The target is a metal-dependent hydrolase from the Terrabacteria group.

Target sequence: MLTSEERRELMDQIRRLPEQLEALLAEAPAEALYAHPLPGEWSVAQNIHHLADAHMNSFIRLKLILTEDEPTLKPFDQERWAQTADAQAAPVADSLRLLQGLHARWVALLERLDETQWQRRGLHPEVGYLTPEDLLRSYAAHGQAHLDQIARLLAASGQAGQDGGALEE

Starting minibinder: SEEDRERYEHYLRILERQIKKYKDAYEEHKKNGGSAFLIFFSLNKLRLFEAAYDYLKDNKDDPEAQDEVYYAALGGII

Folding the sequences together gives this model.
């Protein structure tokens, strides 16, 4: 079980992700957002759309856990979600705007949970019972992983002599 | 502690399920001509979970390291 300080650190990590994404993208040329400079990896845009999809789903799970008695948390198929037309081609700005509002409301809710609410749980059919703390730990790590992946993609796009395209999703 | 051991065994069971899931997905995508993204995504997930599983087995006595690796591996699934 996390301490209050550890919970706050993870909440701060979630809070900052949209602005960290914006800072990374502010110096990127538009073509770099949709390029595949690393073989077998998503583009920057695909990473951002995936973040929006996954984090919307996580926020809904948090709401279900807080409002229902041990709800079943439906798994989502992120491979198939990443293959919908919007996930491949939609403007990056659409998902950035979504993440800005979503993460603000997400942290606002987490900051206001009392200890009884932190102990509530839902049932994920594949991984078992999950608490709001499990979601917090998992999605702070998830956000950081994709931020790091985006930074690597942008660095690869800026380096001369880095040949190779990422595979299409 | 007994709680730490039970959590460790739970983590291993979940990681085993994820390994089987993504191994099956990888083989299915290869067999059925899945897109390069689907093949790479499932393979990368498989490798991620296999590495996490091996790490937990090598670090039976470190519950904090187990937690950190588990939640990093399950990011986006939970």
């Amino acid at each position: 079980m996390l301490t209050s300080e550890e919970r706050r650190e993870l909440m701060d990590q979630i809070r900052r992700l949209p602005e960290q994404l914006e800072a990374l993208l502010a110096e990127a040329p538009a073509e770099a957002l949709y390029a595949h400079p690393l073989p077998g990896e998503w583009s920057v845009a695909q990473n951002i759309h995936h973040l929006a999809d996954a984090h919307m789903n996580s926020f809904i799970r948090l709401k279900l856990i807080l409002t229902e008695d041990e709800p079943t948390l439906k798994p989502f198929d992120q491979e198939r979600w990443a293959q919908t037309a919007d996930a491949q081609a939609a403007p990056v700005a659409d998902s950035l705007r979504l993440l800005q509002g979503l993460h603000a409301r997400w942290v606002a809710l987490l900051e206001r949970l009392d200890e009884t609410q932190w102990q509530r749980r839902g049932l994920h059919p594949e991984v078992g019972y999950l608490t709001p703390e499990d979601l917090l730990r998992s999605y702070a790590a998830h956000g950081q992983a994709h931020l790091d992946q985006i930074a690597r993609l942008l660095a690869a796009s800026g380096q001369a002599g880095q040949d190779g395209g990422a595979l299409e999703e | 502690s007994e709680e730490d051991r039970e959590r460790y065994e739970h983590y291993l069971r979940i990681l085993e399920r994820q390994i089987k899931k993504y191994k099956d997905a990888y083989e299915e995508h290869k067999k059925n001509g899945g897109s390069a993204f689907l093949i790479f995504f499932s393979l990368n997930k498989l490798r991620l979970f296999e590495a996490a599983y091996d790490y937990l087995k090598d670090n039976k006595d470190d519950p904090e390291a187990q937690d950190e690796v588990y939640y990093a591996a399950l990011g986006g699934i939970i």

All structures and binding outcomes here are computed rather than measured, so they may be mistaken.

## Round 1: L48→F

L48, in the binder's second helix, has no lasting contact with the target. How does L48→F alter recognition?

Result: Predicted recognition improves, and this design becomes the reference, the best so far. F48 makes no lasting contact either, so the gain has no direct explanation. Elsewhere, binder R17 and N44 gain hydrogen bonds to the target's backbone, while binder K21 loses a salt bridge and F40 its packing.

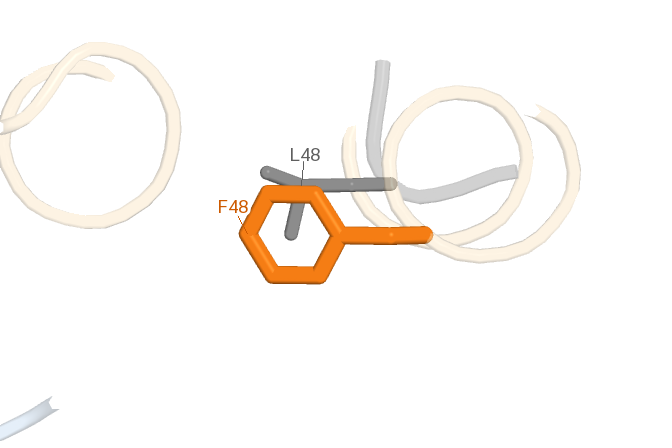
L48→F, with the old side chain gray and the new one orange; target residues, otherwise blue, are too distant to appear. Throughout, dashed lines are the polar contacts of just the one model drawn; the discussion ignores those that don't recur across predictions.

## Round 2: I77→W + I78→Q

The binder ends in I77 and I78, whose backbones hydrogen-bond to target R61. I77 also bonds to target H124, and I78 rests against target L130, L135 and S138. Would I77→W + I78→Q be expected to raise or lower binding?

Result: Lower it, most likely. W77 takes over the contacts with target L130 and S138, while the new glutamine meets target Q78. This partly greasy patch may prefer the original isoleucine, though neither swap is tested alone.

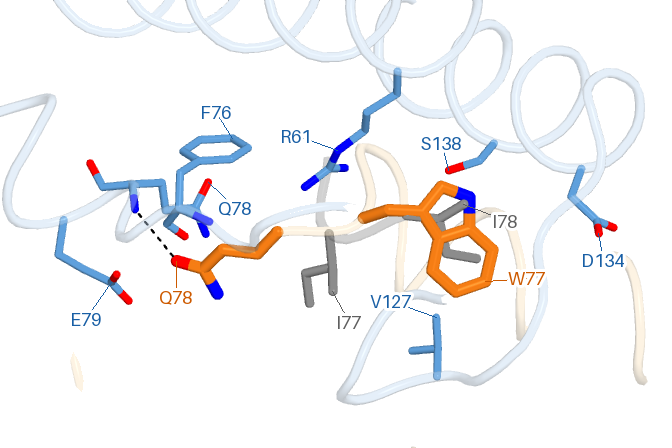
I77→W + I78→Q near target R61, Q78 and V127, with the old binder laid onto the new pose.

## Round 3: I14→K + F37→L

Binder I14, in helix 1, leans on target V127, and binder F37, in helix 2, lies against target G40 and E41. What is I14→K + F37→L likely to do to binding?

Result: Likely diminish it greatly. The variant cannot be placed reliably, so its contacts are unknown. Putting a charge beside a nonpolar valine is one plausible cost.

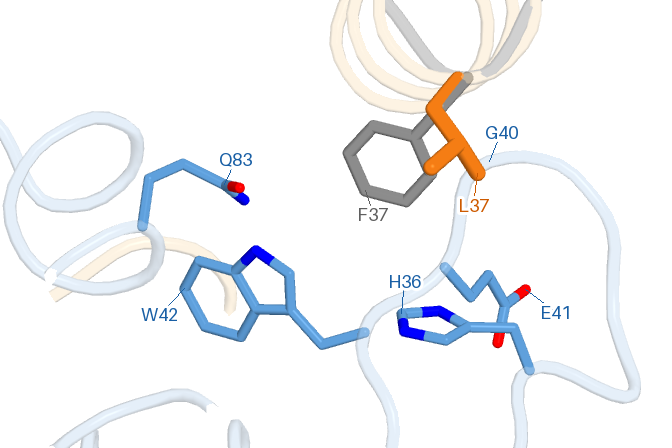
F37→L near target G40, E41 and W42, with the variant laid onto the earlier design's pose.

## Round 4: A72→L + L74→G

In the binder's third helix, A72 grazes target A141, and L74 grazes target V127 and S138. If A72→L + L74→G were made, would binding suffer?

Result: Yes, predicted binding suffers badly. L72 still only brushes A141, G74 has no stable contact, and packing against target V127, L130 and D134 is lost elsewhere. Glycine may loosen the helix, or the larger leucine may shift it.

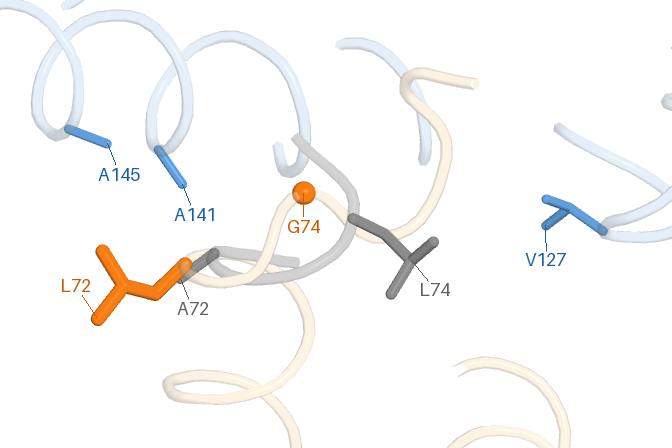
A72→L + L74→G beside target V127, A141 and A145.

## Round 5: F41→P + Y71→R

Binder F41, in helix 2, sits against target G40, W42 and E79. Binder Y71, in helix 3, hydrogen-bonds to target D134 and covers R137 and S138. Claim: F41→P + Y71→R binds better than the reference. Agree or disagree?

Result: Disagree; it is predicted to bind far worse, and no trustworthy arrangement emerges. Proline probably disrupts its helix, and arginine may be repelled by target R137. Either could account for the loss.

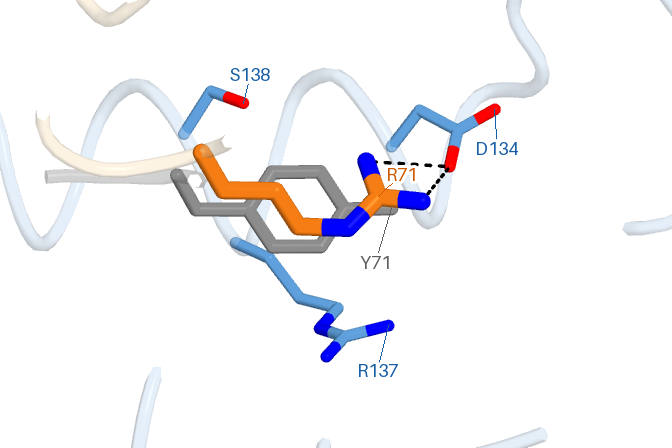
Y71→R with target D134, R137 and S138.

## Round 6: G75→W + I77→N

Late in helix 3, binder G75 skims target S138 and H142, while the backbone of I77 bonds to target R61 and H124. How does G75→W + I77→N alter recognition?

Result: Modelled recognition worsens sharply. W75 reaches target H142, A145 and H146, but N77 lacks the backbone bonds, and binder I78 leaves target L130. The added packing seems not to repay a disturbed chain end.

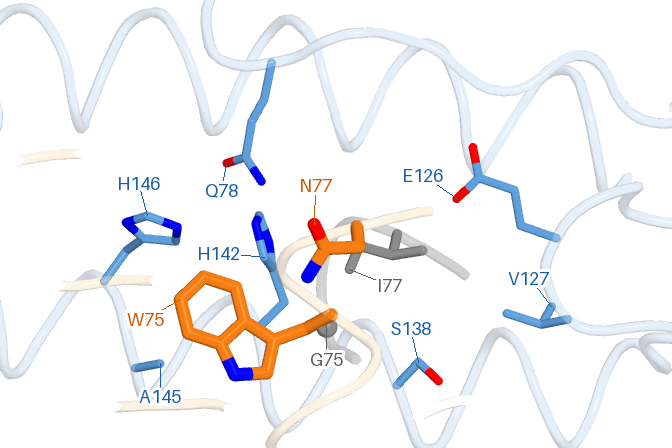
G75→W + I77→N among target Q78, S138, H142 and H146.

## Round 7: N44→Q

Binder N44, in helix 2, hydrogen-bonds to the backbone of target loop residues P39 and G40. Relative to the reference, would N44→Q raise or lower binding?

Result: Neither; predicted binding is about unchanged. Q44 instead bonds to and rests on target E41, apparently an even trade. The reference keeps N44.

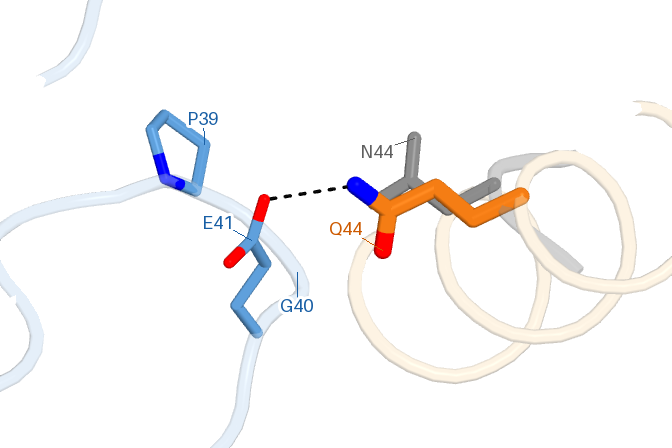
N44→Q beside target P39, G40 and E41.

## Round 8: N44→M

What is N44→M, which replaces the binder amide bonded to target P39 and G40 with a nonpolar side chain, likely to do to binding?

Result: Nothing much, by prediction. M44 finds no regular partner, which suggests that those hydrogen bonds add little overall.

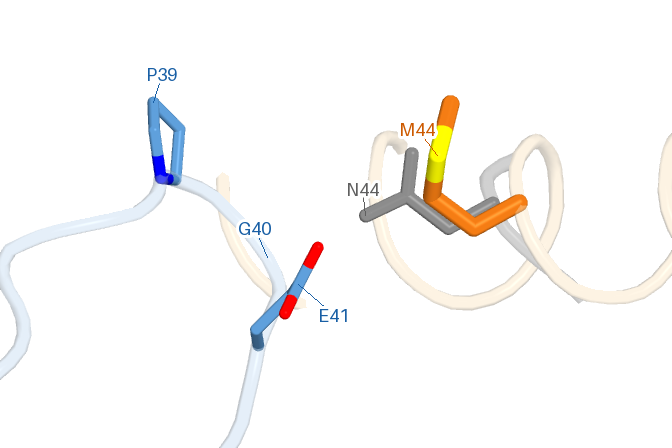
N44→M beside target P39, G40 and E41.

## Round 9: I14→M + I77→K

Binder I14 touches target V127, and I77 bonds through its backbone to target R61 and H124. Would binding suffer with I14→M + I77→K?

Result: Yes, it is expected to suffer severely. M14 still meets V127, but K77 loses those bonds and only brushes target Q78, H124 and Y139. Its binder neighbours form new backbone bonds to target S138 and Y139. This rearrangement points toward position 77, although the swaps are not separated.

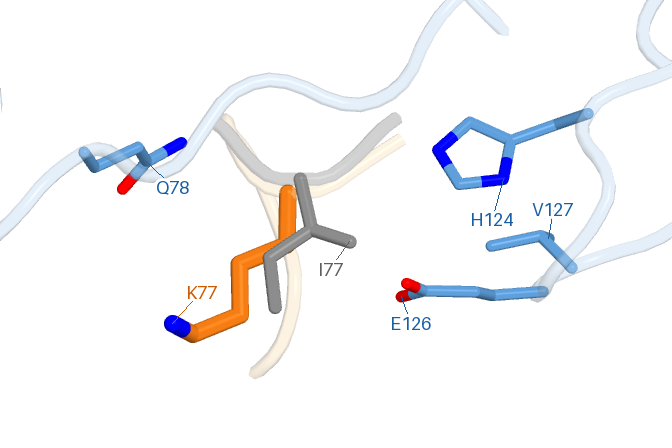
I77→K near target Q78, H124, E126 and V127.

## Round 10: N44→S

Serine shortens the binder side chain that bonds to target P39 and G40. Claim: N44→S makes a better binder than the reference. Agree or disagree?

Result: Disagree; the two are predicted to be about equal. S44 makes only glancing contact with the target loop, again implying that the asparagine's bonds are dispensable.

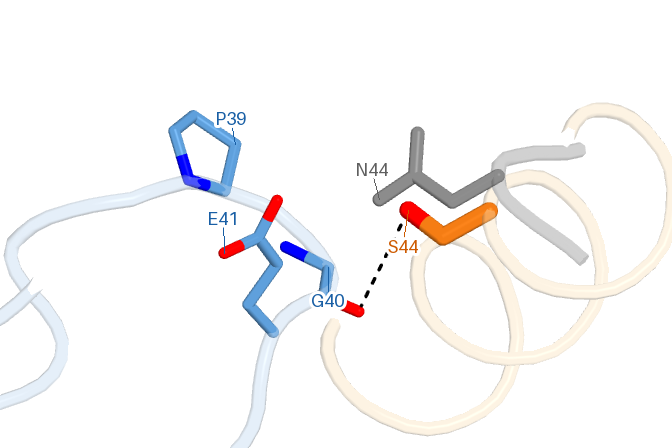
N44→S beside target P39, G40 and E41.

## Round 11: F37→Q + F40→K

In helix 2, binder F37 lies against target G40 and E41, while F40 just reaches target P39 and G40. How does F37→Q + F40→K alter recognition?

Result: Predicted recognition improves, and both swaps join L48→F in the reference. Q37 hydrogen-bonds to target H36, Q46, Q83 and the backbone of E41, while K40 settles against target G40 and E41. Binder K21 regains its salt bridge to target E126, and binder N44 loses its loop bonds. Polar side chains may suit this loop's backbone groups and glutamate better than aromatic rings do, but the credit belongs to the pair.

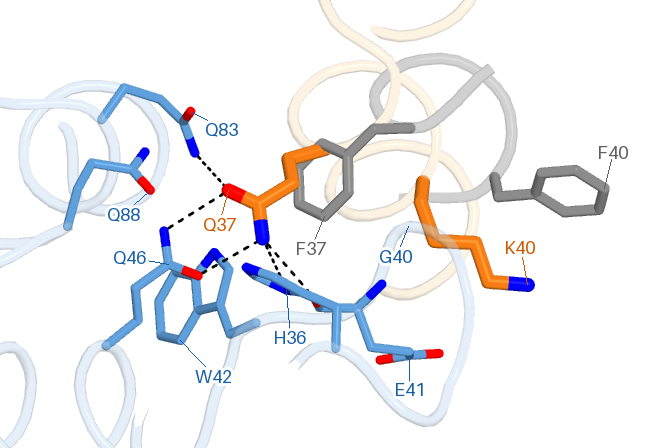
F37→Q + F40→K among target H36, G40, E41, Q46 and Q83.

## Round 12: Y11→M

Binder Y11, in helix 1, has no persistent target contact. Would Y11→M be expected to raise or lower binding?

Result: Neither, most likely. M11 also stays out of the interface, which may be why it matters little. Elsewhere, binder Y71 regains contact with target S138, and binder R7 approaches the similarly charged target R137.

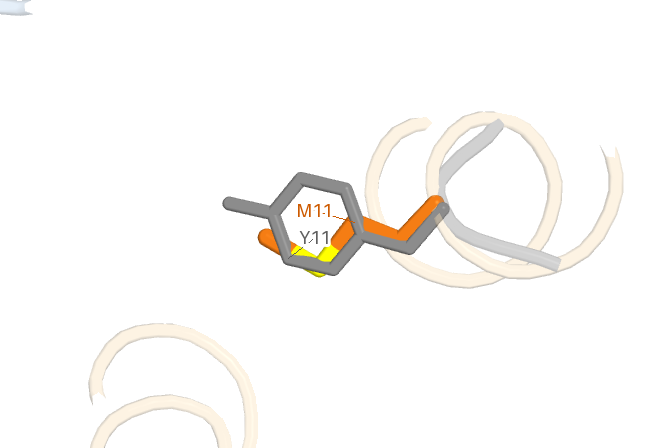
Y11→M, with no target residue near enough to draw.

## Round 13: H29→K

Binder H29, in helix 1, hydrogen-bonds to target E79. What is H29→K likely to do to binding?

Result: Computed binding hardly moves. Despite its positive charge, K29 forms no lasting contact with E79, so the histidine's bond appears inessential.

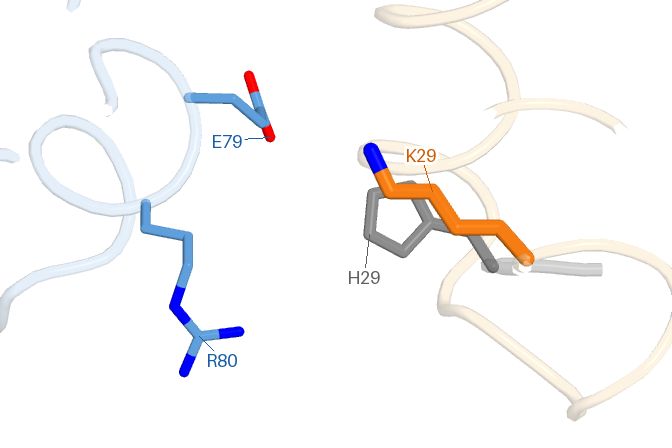
H29→K near target E79 and R80.

## Round 14: H29→R + F41→Y

Binder H29 bonds to target E79, and F41 now nestles against target W42, Q78 and E79. If H29→R + F41→Y were made, would binding suffer?

Result: No, it is predicted to hold steady, and the reference stands. R29 forms a salt bridge with E79, and Y41 keeps target W42 and E79 but not Q78. Binder K21 loses its salt bridge, and binder Q37 trades target Q46 and Q83 for the G40 backbone. Gains and losses may cancel.

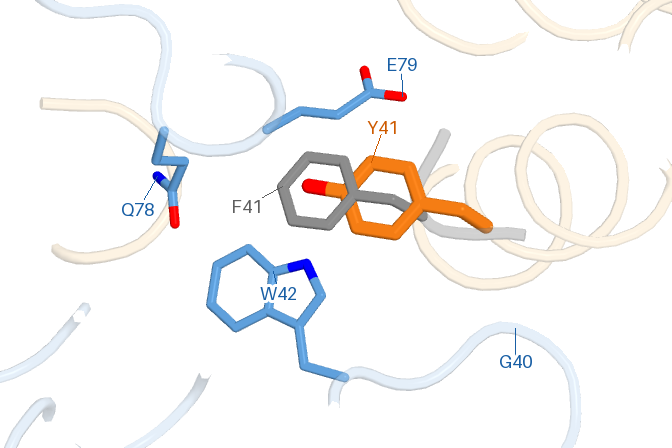
F41→Y with target G40, W42, Q78 and E79.

## Round 15: K45→L + I78→L

Binder K45, in helix 2, grazes target Q78. Binder I78 now lies among target H124, V127, L130 and Y139, its backbone bonded to target R61 and Y139. Claim: K45→L + I78→L binds better than the reference. Agree or disagree?

Result: Disagree; modelled binding is about equal, and neither swap is kept. L45 has no stable partner, while L78 retains the R61 bond and packing with H124, L130 and Y139. Leucine appears to fill this patch much as isoleucine does.

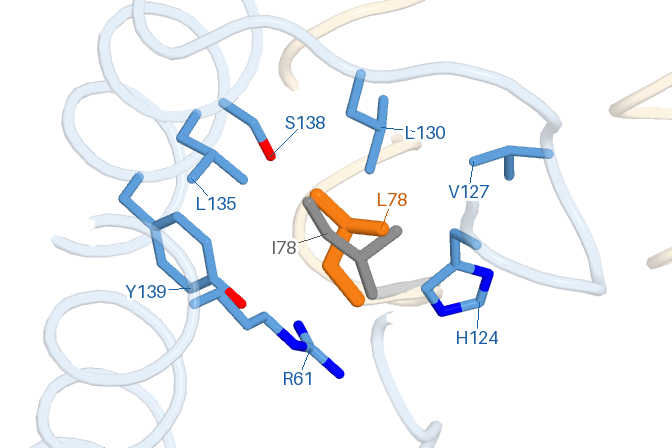
I78→L among target R61, H124, L130 and Y139.

## Round 16: H29→R + L38→K

Binder H29 bonds to target E79, and L38, in helix 2, rests against target E79 and Q83. How does H29→R + L38→K alter recognition?

Result: Predicted recognition improves, and both swaps enter the reference. R29 forms a salt bridge with E79, which K38 only skims. Contacts with target P39 and G40 grow, while binder Q18 and K21 release target E126. Extra positive charge near E79 may help. The salt bridge alone is an incomplete explanation, since it brings no net gain alongside F41→Y.

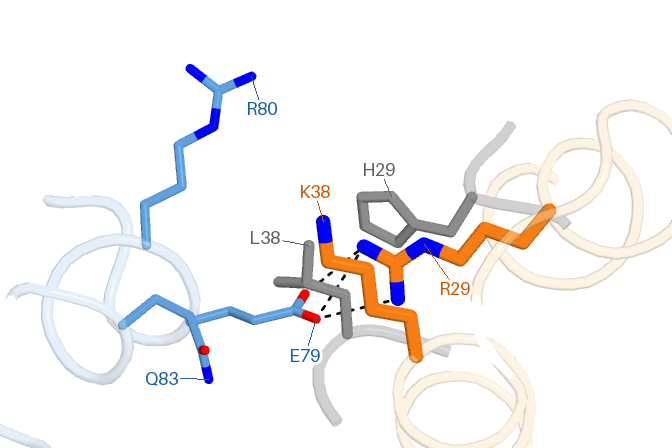
H29→R + L38→K near target E79, R80 and Q83.

## What does this target want from a binder?

The best design carries H29→R + F37→Q + L38→K + F40→K + L48→F. It is predicted to bind far better than the start, with a confidently modelled interface.

Final sequence: SEEDRERYEHYLRILERQIKKYKDAYEERKKNGGSAQKIKFSLNKLRFFEAAYDYLKDNKDDPEAQDEVYYAALGGII

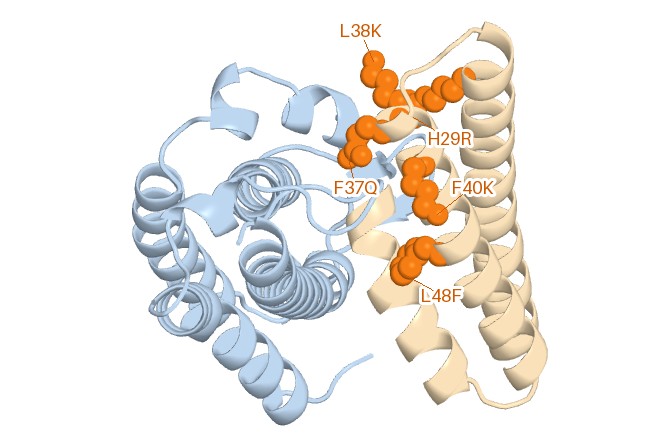
The whole final complex, with the target pale blue, the binder pale orange and side chains that differ from the start as orange spheres.

The predictions favor nonpolar and aromatic anchors on the binder: I14 against target V127, an aromatic ring at 41 against target W42 and E79, and Y71 across target D134, R137 and S138, with binder D67 pairing with R137. At the binder's end, they favor keeping L74, G75 and I77, followed by isoleucine or leucine with its side chain near target L130 and its backbone bonded to target R61.

Around these anchors, they favor polar groups: binder Q37 and K40 facing the target's P39–E41 loop, and positive R29 and K38 near target E79. Binder F48 is preferred for unclear reasons, while positions 11, 44 and 45 tolerate the swaps tried.

They disfavor designs that replace I77, put glycine at 74 or tryptophan at 75, place charge at 14 or 71, or introduce proline at 41. Each of these warnings comes from paired swaps, so the share of any single change remains uncertain.